# A nanobody against a DUF3227 domain-containing protein

The surface this nanobody covers is mostly helical, with a short stretch of loop, and it mixes aromatic side chains with charges of both signs. It belongs to a DUF3227 domain-containing protein from the TACK group. Every structure and outcome here is computed, not measured.

Target sequence: MANWGARRGFVEVLRHVFRRFLCSSLGESAGEAVLFFLERDLGRDPFEVLWDDPGAFYSALERIFGAGAKVIMNILTAGVNGECGLNMSPERFIELMRSGSVKEIQSLLRKIAESYKSKEDGTK

Starting nanobody: QVQLVESGGGLVQAGGSLRLSCAASGFTFSDRIMYWYRQAPGKEREWVAAISTGGSVKEYADSVKGRFTISRDNAKNTVYLQMNSLKPEDTAVYYCYVRLYRPYWGQGTQVTVSA

Here is the predicted structure of the unmutated complex.
Amino acid sequence: MANWGARRGFVEVLRHVFRRFLCSSLGESAGEAVLFFLERDLGRDPFEVLWDDPGAFYSALERIFGAGAKVIMNILTAGVNGECGLNMSPERFIELMRSGSVKEIQSLLRKIAESYKSKEDGTK
Amino acid sequence: QVQLVESGGGLVQAGGSLRLSCAASGFTFSDRIMYWYRQAPGKEREWVAAISTGGSVKEYADSVKGRFTISRDNAKNTVYLQMNSLKPEDTAVYYCYVRLYRPYWGQGTQVTVSA
Repeated sequence: MANWGARRGFVEVLRHVFRRFLCSSLGESAGEAVLFFLERDLGRDPFEVLWDDPGAFYSALERIFGAGAKVIMNILTAGVNGECGLNMSPERFIELMRSGSVKEIQSLLRKIAESYKSKEDGTK
Repeated sequence: QVQLVESGGGLVQAGGSLRLSCAASGFTFSDRIMYWYRQAPGKEREWVAAISTGGSVKEYADSVKGRFTISRDNAKNTVYLQMNSLKPEDTAVYYCYVRLYRPYWGQGTQVTVSA
């Protein structure tokens, strides 16, 4: 069974972190717009979808932004790499999502959330 | 826990204005898109407006465009709906809504527009 208490905490942190990746790269308004239209299309919290069904998350990006989906994935991948000290290509990240590699995606997302929480806790 | 409390409804003549407020608590308000819905007697609940986390993107149902304005004050954890040029068709219970890990609705506030 999935760890529901930990999932909820990770999703909340991921929402904050990924919003920062988008807004710092695109500016506040454009970053907000990406997340706004994504939620409107999915009908629910995009980061719950990213955790549960990463293929659906990527499909929504393509549906809304067309070729712009790859630009958004470049930004997210760069953020993930910077946060976790990785060198993953955007193509690899997209492939994990499209293939429905839920457990691998969740492992990666957990690392991102834990890395962020560790840095935040050290500050507090 | 999570609470959404609407206020500002009432009885108003057609052509009038009302401003609804929704006070939110129990979650990080500034990180969430906020929504207004309404439900007229005998009808299904319908979406009215949505506003992005910082307020830079706003969207409206066709039936209210140009008459309603959604806004938010993140320092007060409050979302607003300014309703101008009200019509009898706008008569409904108005609900504040947020989707967290599951949907949360306010209790609603009644708006009645008389001819």

Numbering runs sequentially along each chain and follows no antibody scheme. Changes are always made in the nanobody, and each variant is built on, and compared with, the best design so far.

## 1. Position 57

Val57, in CDR2, rests against target Ala33, Phe36 and Phe37. What happens with tyrosine in place of Val57?

Prediction: The modelled interface deteriorates sharply. Tyrosine reaches the same residues, but nanobody Trp47 loses target Arg40, and nanobody Ser52 shifts its packing from target Phe36 to Glu32. The larger ring probably displaces its neighbours.

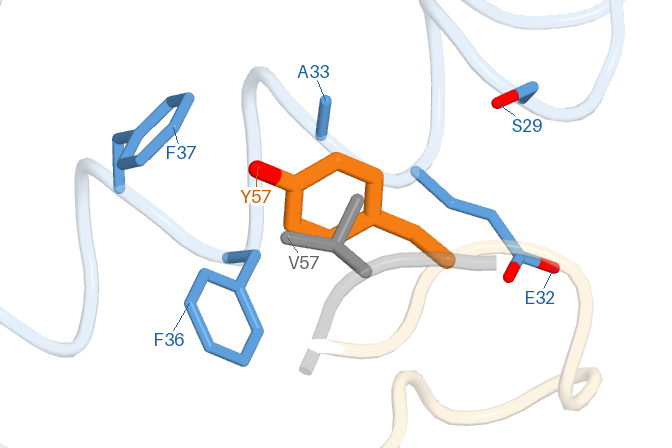
Tyrosine in place of Val57 near target Ala33, Phe36 and Phe37, with the old side chain gray, the new one orange and the target blue. The close-ups each come from a single predicted structure, whose polar contacts are dashed; the text goes by what most predictions agree on, which may be fewer bonds.

## 2. Position 52

Ser52, in CDR2, hydrogen-bonds to target Glu32 and touches Phe36. How does glutamine in place of Ser52 fare?

Prediction: The change is predicted to be very harmful, and the nanobody has no reliable placement. Glutamine can also hydrogen-bond, but may be too long for this space.

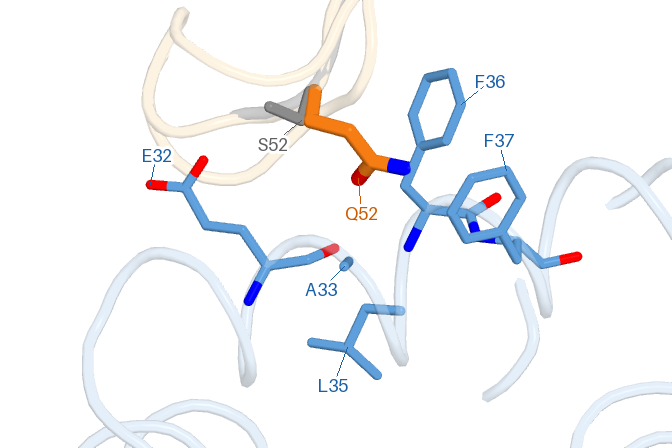
Glutamine in place of Ser52, overlaid on the earlier pose, near target Glu32 and Phe36.

## 3. Positions 32 and 57

Nanobody Arg32, in CDR1, lies against target Arg15 and forms a salt bridge with Asp45, while Val57 meets target Ala33, Phe36 and Phe37. What follows from proline in place of both Arg32 and Val57?

Prediction: The modelled interface deteriorates severely, leaving no trustworthy pose. Proline restricts the backbone and cannot form a salt bridge, but neither change can be blamed individually.

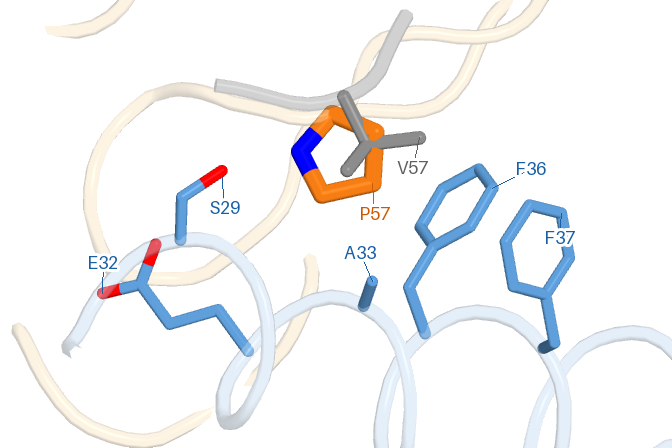
Proline in place of Val57 near target Ala33, Phe36 and Phe37.

## 4. Position 33

Nanobody Ile33, in CDR1, sits against target Phe36 and Glu39. What does histidine in place of Ile33 do?

Prediction: It is predicted to be harmful. Histidine keeps both partners, reaches target Leu35 and hydrogen-bonds to Glu39, yet nanobody Trp47 and Val57 lose target Arg40 and Phe37, respectively. The new contacts apparently do not make up for disturbed nonpolar packing.

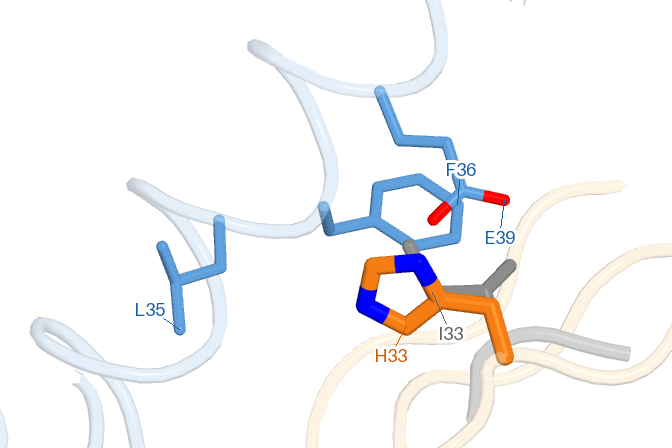
Histidine in place of Ile33 near target Leu35, Phe36 and Glu39.

## 5. Position 57

Val57 nestles among target Ala33, Phe36 and Phe37. What about isoleucine in place of Val57, one carbon larger?

Prediction: The modelled interface deteriorates. Isoleucine misses target Phe37, and nanobody Trp47 again loses target Arg40. Together with the tyrosine result, this suggests a close fit around valine.

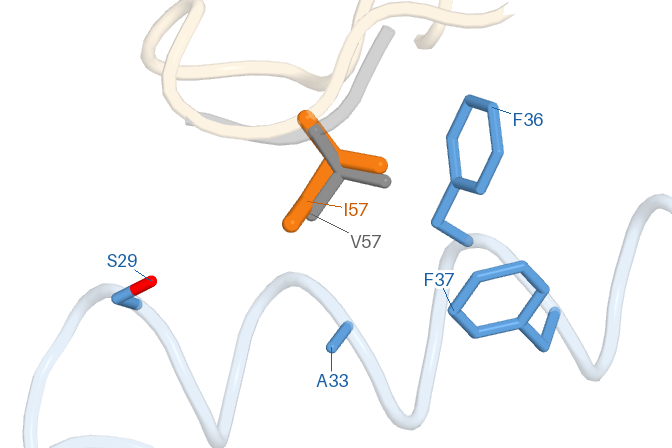
Isoleucine in place of Val57 near target Ala33, Phe36 and Phe37.

## 6. Position 101

Tyr101, in CDR3, leans on target Arg8. What is the effect of aspartate in place of Tyr101?

Prediction: The change is predicted to be harmless, with no clear gain. Aspartate leaves target Arg8 and only grazes Trp4 and Glu48, so the ring's contact probably contributes little.

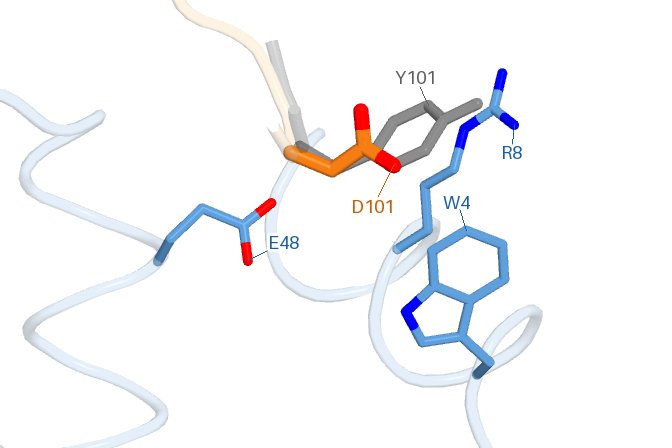
Aspartate in place of Tyr101 near target Trp4, Arg8 and Glu48.

## 7. Positions 35 and 59

Nanobody Tyr35, in CDR1, hydrogen-bonds to target Glu39 and touches Arg40. Glu59, in CDR2, touches target Phe36 and forms a salt bridge with Arg40. What comes of histidine in place of Tyr35 and aspartate in place of Glu59?

Prediction: The pair is predicted to be harmful. Aspartate keeps both contacts, whereas histidine loses the hydrogen bond and hardly reaches target Arg40. Nanobody Asp31 also comes near the like charge of target Glu12. The lost bond is a plausible cause, though neither change is tested alone.

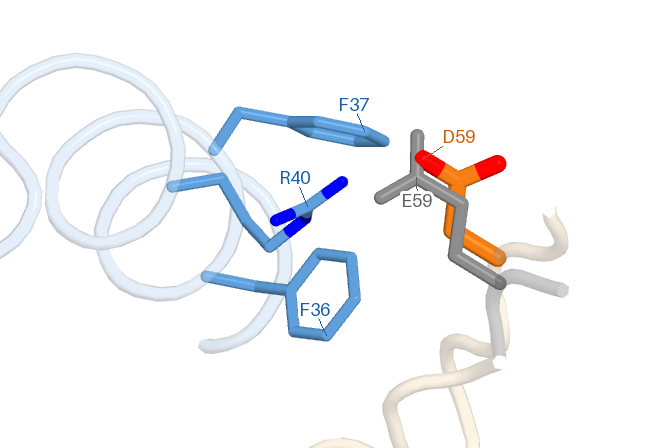
Aspartate in place of Glu59 near target Phe36, Phe37 and Arg40.

## 8. Position 55

Gly55, in CDR2, only brushes target Glu32. How does arginine in place of Gly55 do?

Prediction: The modelled interface deteriorates greatly. Arginine also makes minimal contact with target Glu32, so the contacts do not explain the result. The loop may need a backbone shape that glycine adopts most easily.

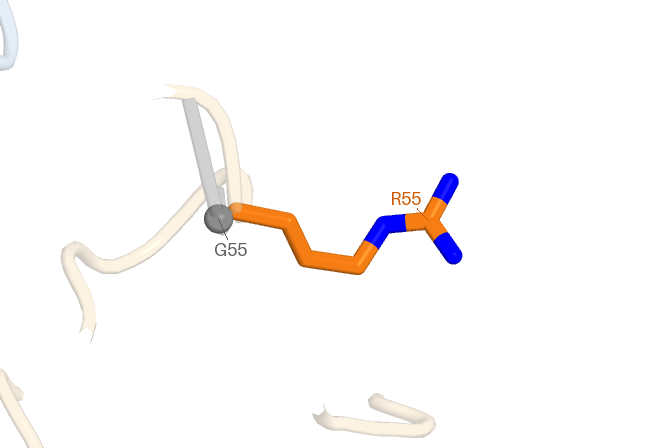
Arginine in place of Gly55, with no target residue close enough to draw.

## 9. Position 55

Gly55 has just that faint contact with target Glu32. What happens with leucine in place of Gly55?

Prediction: This is predicted to be very harmful, and no dependable pose emerges. Similar outcomes for charged and nonpolar side chains point toward a backbone requirement.

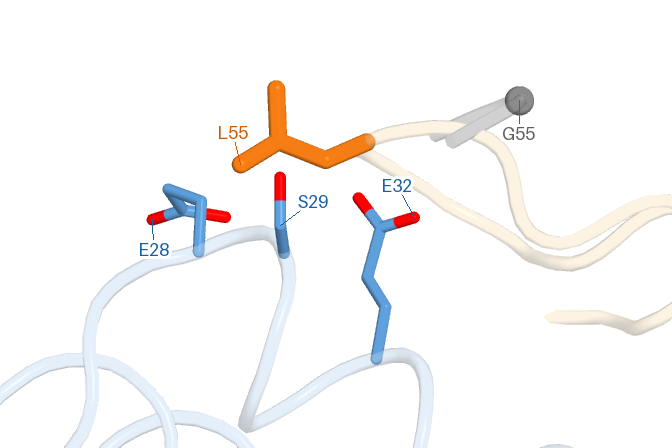
Leucine in place of Gly55, overlaid on the earlier pose, near target Glu28, Ser29 and Glu32.

## 10. Position 31

Asp31, in CDR1, grazes target Arg15. What does serine in place of Asp31 bring?

Prediction: The modelled interface improves, and Ser31 is carried forward. Serine touches target Arg15 just as lightly, so the contacts offer no explanation. Removing a negative charge may help, since Asp31 approaches target Glu12 in variant 7.

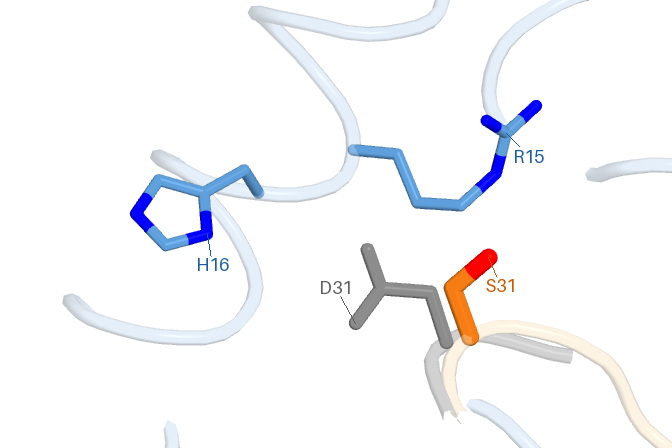
Serine in place of Asp31 near target Arg15 and His16.

## 11. Position 55

With Ser31 present, Gly55 still only skims target Glu32. How does arginine in place of Gly55 fare now?

Prediction: Again the modelled interface deteriorates sharply. Arginine forms no salt bridge, nanobody Ser52 loses target Phe36, and nanobody Val57 now meets target Glu32. These shifts are consistent with a distorted loop.

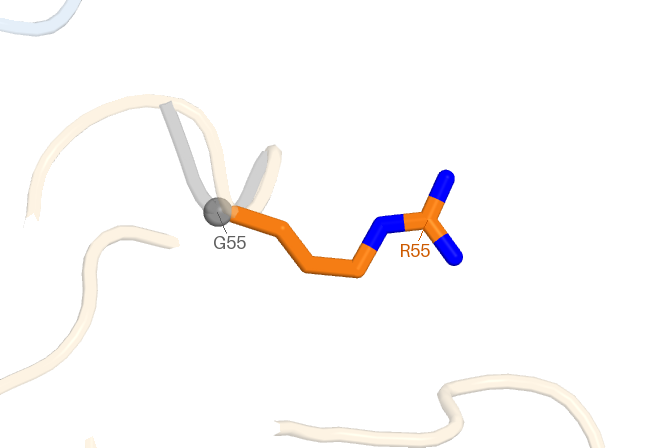
Arginine in place of Gly55, with no target residue near enough to show.

## 12. Position 33

Nanobody Ile33 contacts target Phe36 and Glu39. What about aspartate in place of Ile33?

Prediction: The change is predicted to be severely harmful, leaving the pose uncertain. Aspartate probably offers too little nonpolar surface to target Phe36 while repelling Glu39.

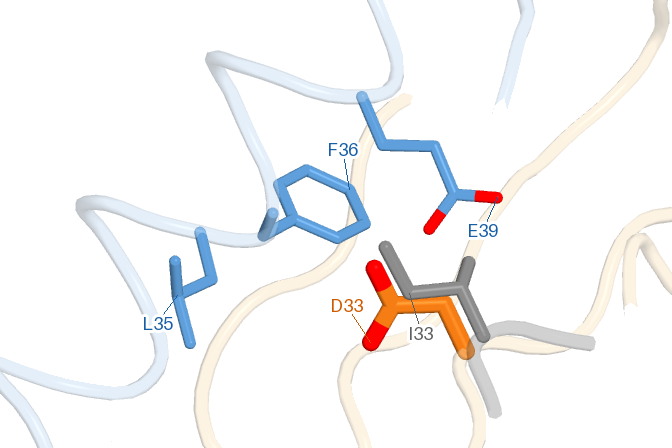
Aspartate in place of Ile33 near target Leu35, Phe36 and Glu39.

## 13. Positions 33 and 56

Nanobody Ile33 lies against target Phe36 and Glu39, while Ser56, in CDR2, touches target Ser29 and hydrogen-bonds to Glu32. What follows from leucine in place of Ile33 and arginine in place of Ser56?

Prediction: The pair is predicted to be helpful, and both changes join the best design so far. Leucine keeps isoleucine's partners. Arginine lies along target Glu28, Ser29 and Glu32, making a salt bridge and a backbone hydrogen bond with Glu32, although it also nears the positive Arg19. The salt bridge is a likely contributor, but the credit cannot be divided between the changes.

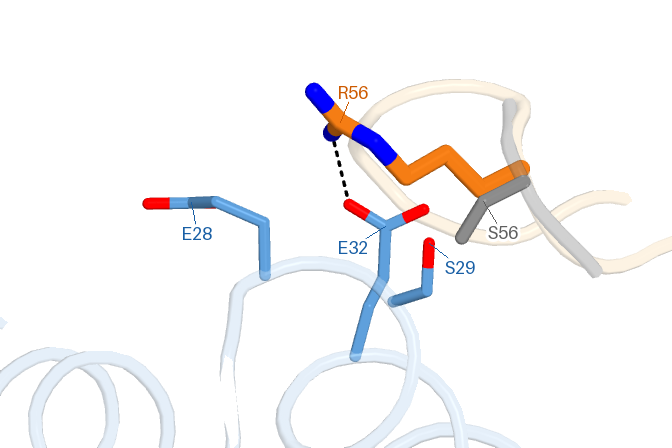
Arginine in place of Ser56 near target Glu28, Ser29 and Glu32.

## 14. Position 53

Thr53, in CDR2, now makes only glancing contact with target Arg19 and Glu32. What does histidine in place of Thr53 do?

Prediction: The modelled interface holds steady, and Thr53 stays. Histidine presses more fully against both target residues, but extra contact with these flexible, charged side chains seems to add little.

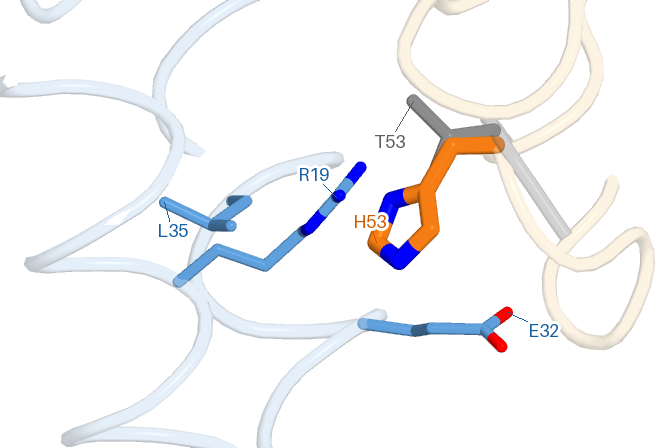
Histidine in place of Thr53 near target Arg19, Glu32 and Leu35.

## 15. Position 33

Nanobody Leu33 rests on target Phe36 and Glu39. How does threonine in place of Leu33 fare?

Prediction: The modelled interface deteriorates. Threonine keeps target Phe36 but trades packing against Glu39 for a hydrogen bond. As with histidine, that bond appears to be worth less than a sizeable aliphatic side chain.

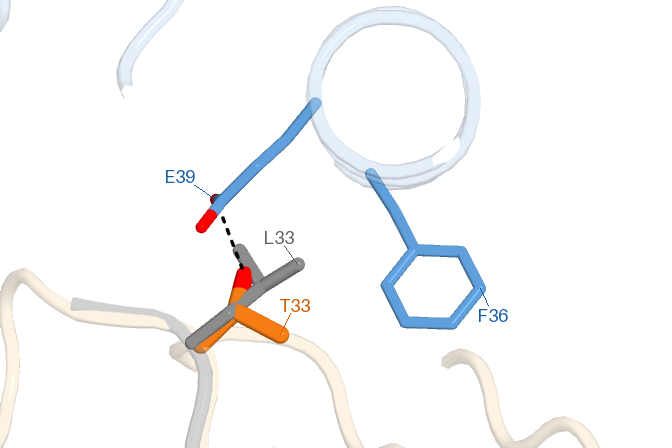
Threonine in place of Leu33 near target Phe36 and Glu39.

## 16. Positions 59 and 101

Glu59 touches target Phe36 and pairs with Arg40, while Tyr101 rests on target Arg8. What happens with tyrosine in place of Glu59 and valine in place of Tyr101?

Prediction: Together they are predicted to be very harmful, with no credible placement. Position 101 tolerates aspartate in variant 6, so suspicion falls on the lost salt bridge and added bulk at position 59, though neither change is isolated.

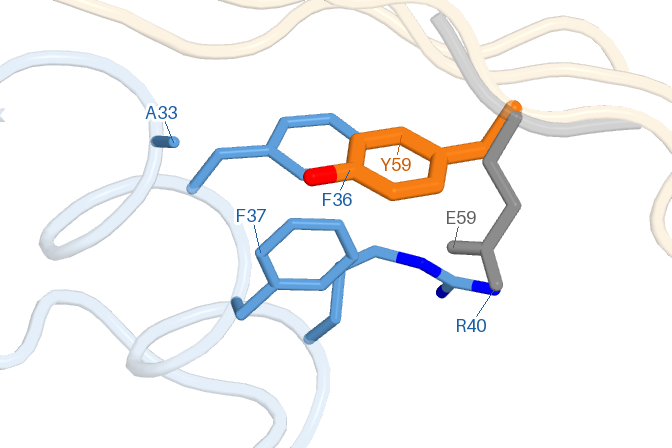
Tyrosine in place of Glu59, overlaid on the earlier pose, near target Phe36, Phe37 and Arg40.

## 17. Position 58

Lys58, in CDR2, brushes target Phe36. What is the effect of threonine in place of Lys58?

Prediction: The change is predicted to be harmless but brings no advantage, so Lys58 remains. Threonine's contact is equally slight, suggesting that this side chain points away from the interface.

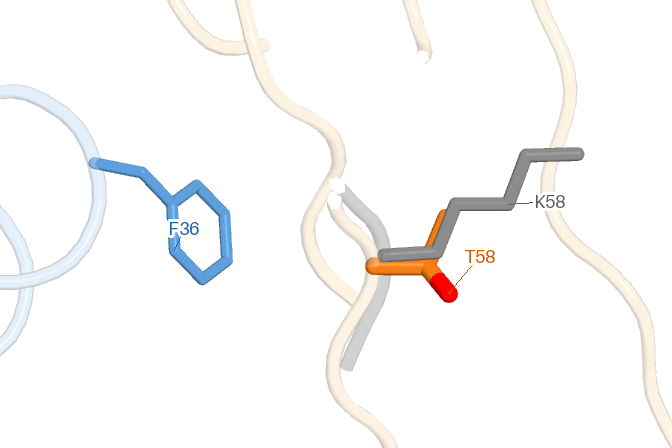
Threonine in place of Lys58 near target Phe36.

## 18. Position 99

Arg99, in CDR3, lies against target Arg44, close to its positive charge. What comes of aspartate in place of Arg99?

Prediction: The modelled interface improves, and Asp99 is kept. It still touches target Arg44 and hydrogen-bonds to the backbone of Asp45. Nanobody Arg32 gains a salt bridge with target Glu39, and Gly55 a backbone hydrogen bond with target Glu32, while Arg56 loses target Glu28. Relief of charge repulsion and the new bonds probably account for the gain.

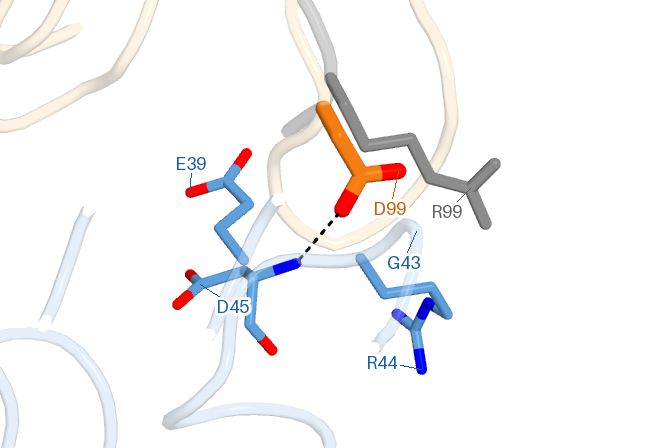
Aspartate in place of Arg99 near target Glu39, Arg44 and Asp45.

## 19. Position 53

Thr53 lightly touches target Arg19 and Glu32. What about asparagine in place of Thr53?

Prediction: The modelled interface is essentially unchanged, and Thr53 is retained. Asparagine makes the same faint contacts, and nanobody Tyr101 gains a hydrogen bond to target Arg8 without evident benefit. Position 53 seems tolerant.

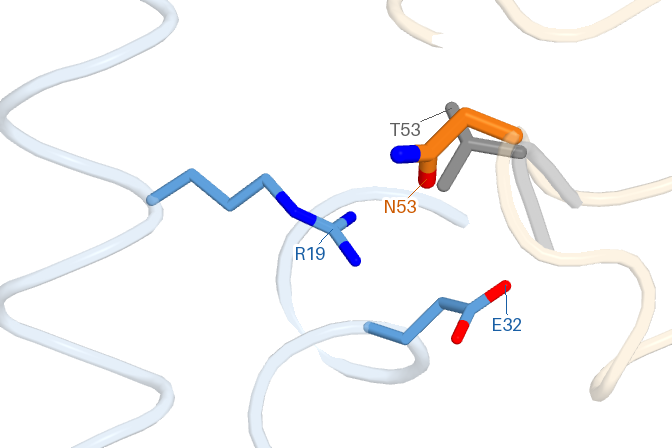
Asparagine in place of Thr53 near target Arg19 and Glu32.

## The resulting design

The best design overall is variant 18, carrying Ser31, Leu33, Arg56 and Asp99. Its interface is modelled with confidence and predicted to be far better than the starting one.

Final nanobody: QVQLVESGGGLVQAGGSLRLSCAASGFTFSSRLMYWYRQAPGKEREWVAAISTGGRVKEYADSVKGRFTISRDNAKNTVYLQMNSLKPEDTAVYYCYVDLYRPYWGQGTQVTVSA

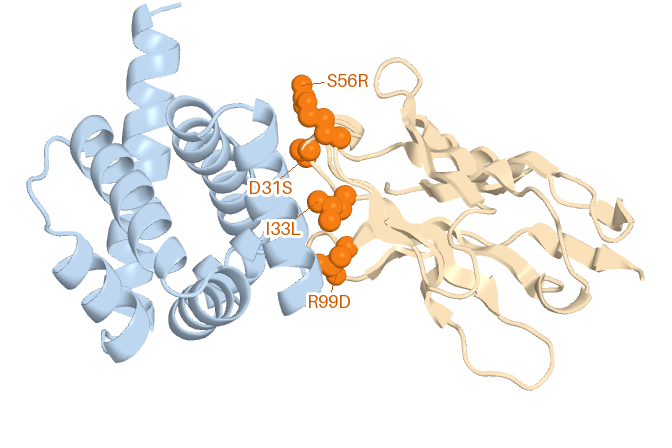
The whole final complex, with the target pale blue, the nanobody pale orange and the changed side chains as orange spheres.

## What this target wants from a binder

The predictions favor snug nonpolar packing around target Phe36, with valine at nanobody position 57 and leucine or isoleucine at 33, alongside Ala50 and the small Ser52.

Around that centre they favor complementary polar groups. Target Glu32 takes hydrogen bonds from nanobody Ser52 and the backbone at 54 to 56, plus a salt bridge from Arg56. Target Glu39 pairs with nanobody Tyr35 and Arg32, which also reaches target Asp45. Target Arg40 meets nanobody Trp47 and Glu59. Aspartate is preferred to arginine at position 99, facing target Arg44, and serine to aspartate at 31.

The predictions argue against larger side chains at nanobody positions 52 and 57, polar or acidic ones at 33, and replacing Gly55. They also disfavor the paired changes tried at 32 and 57, 35 and 59, and 59 and 101. Positions 53, 58 and 101 accept the single changes tried, but offer no predicted gain.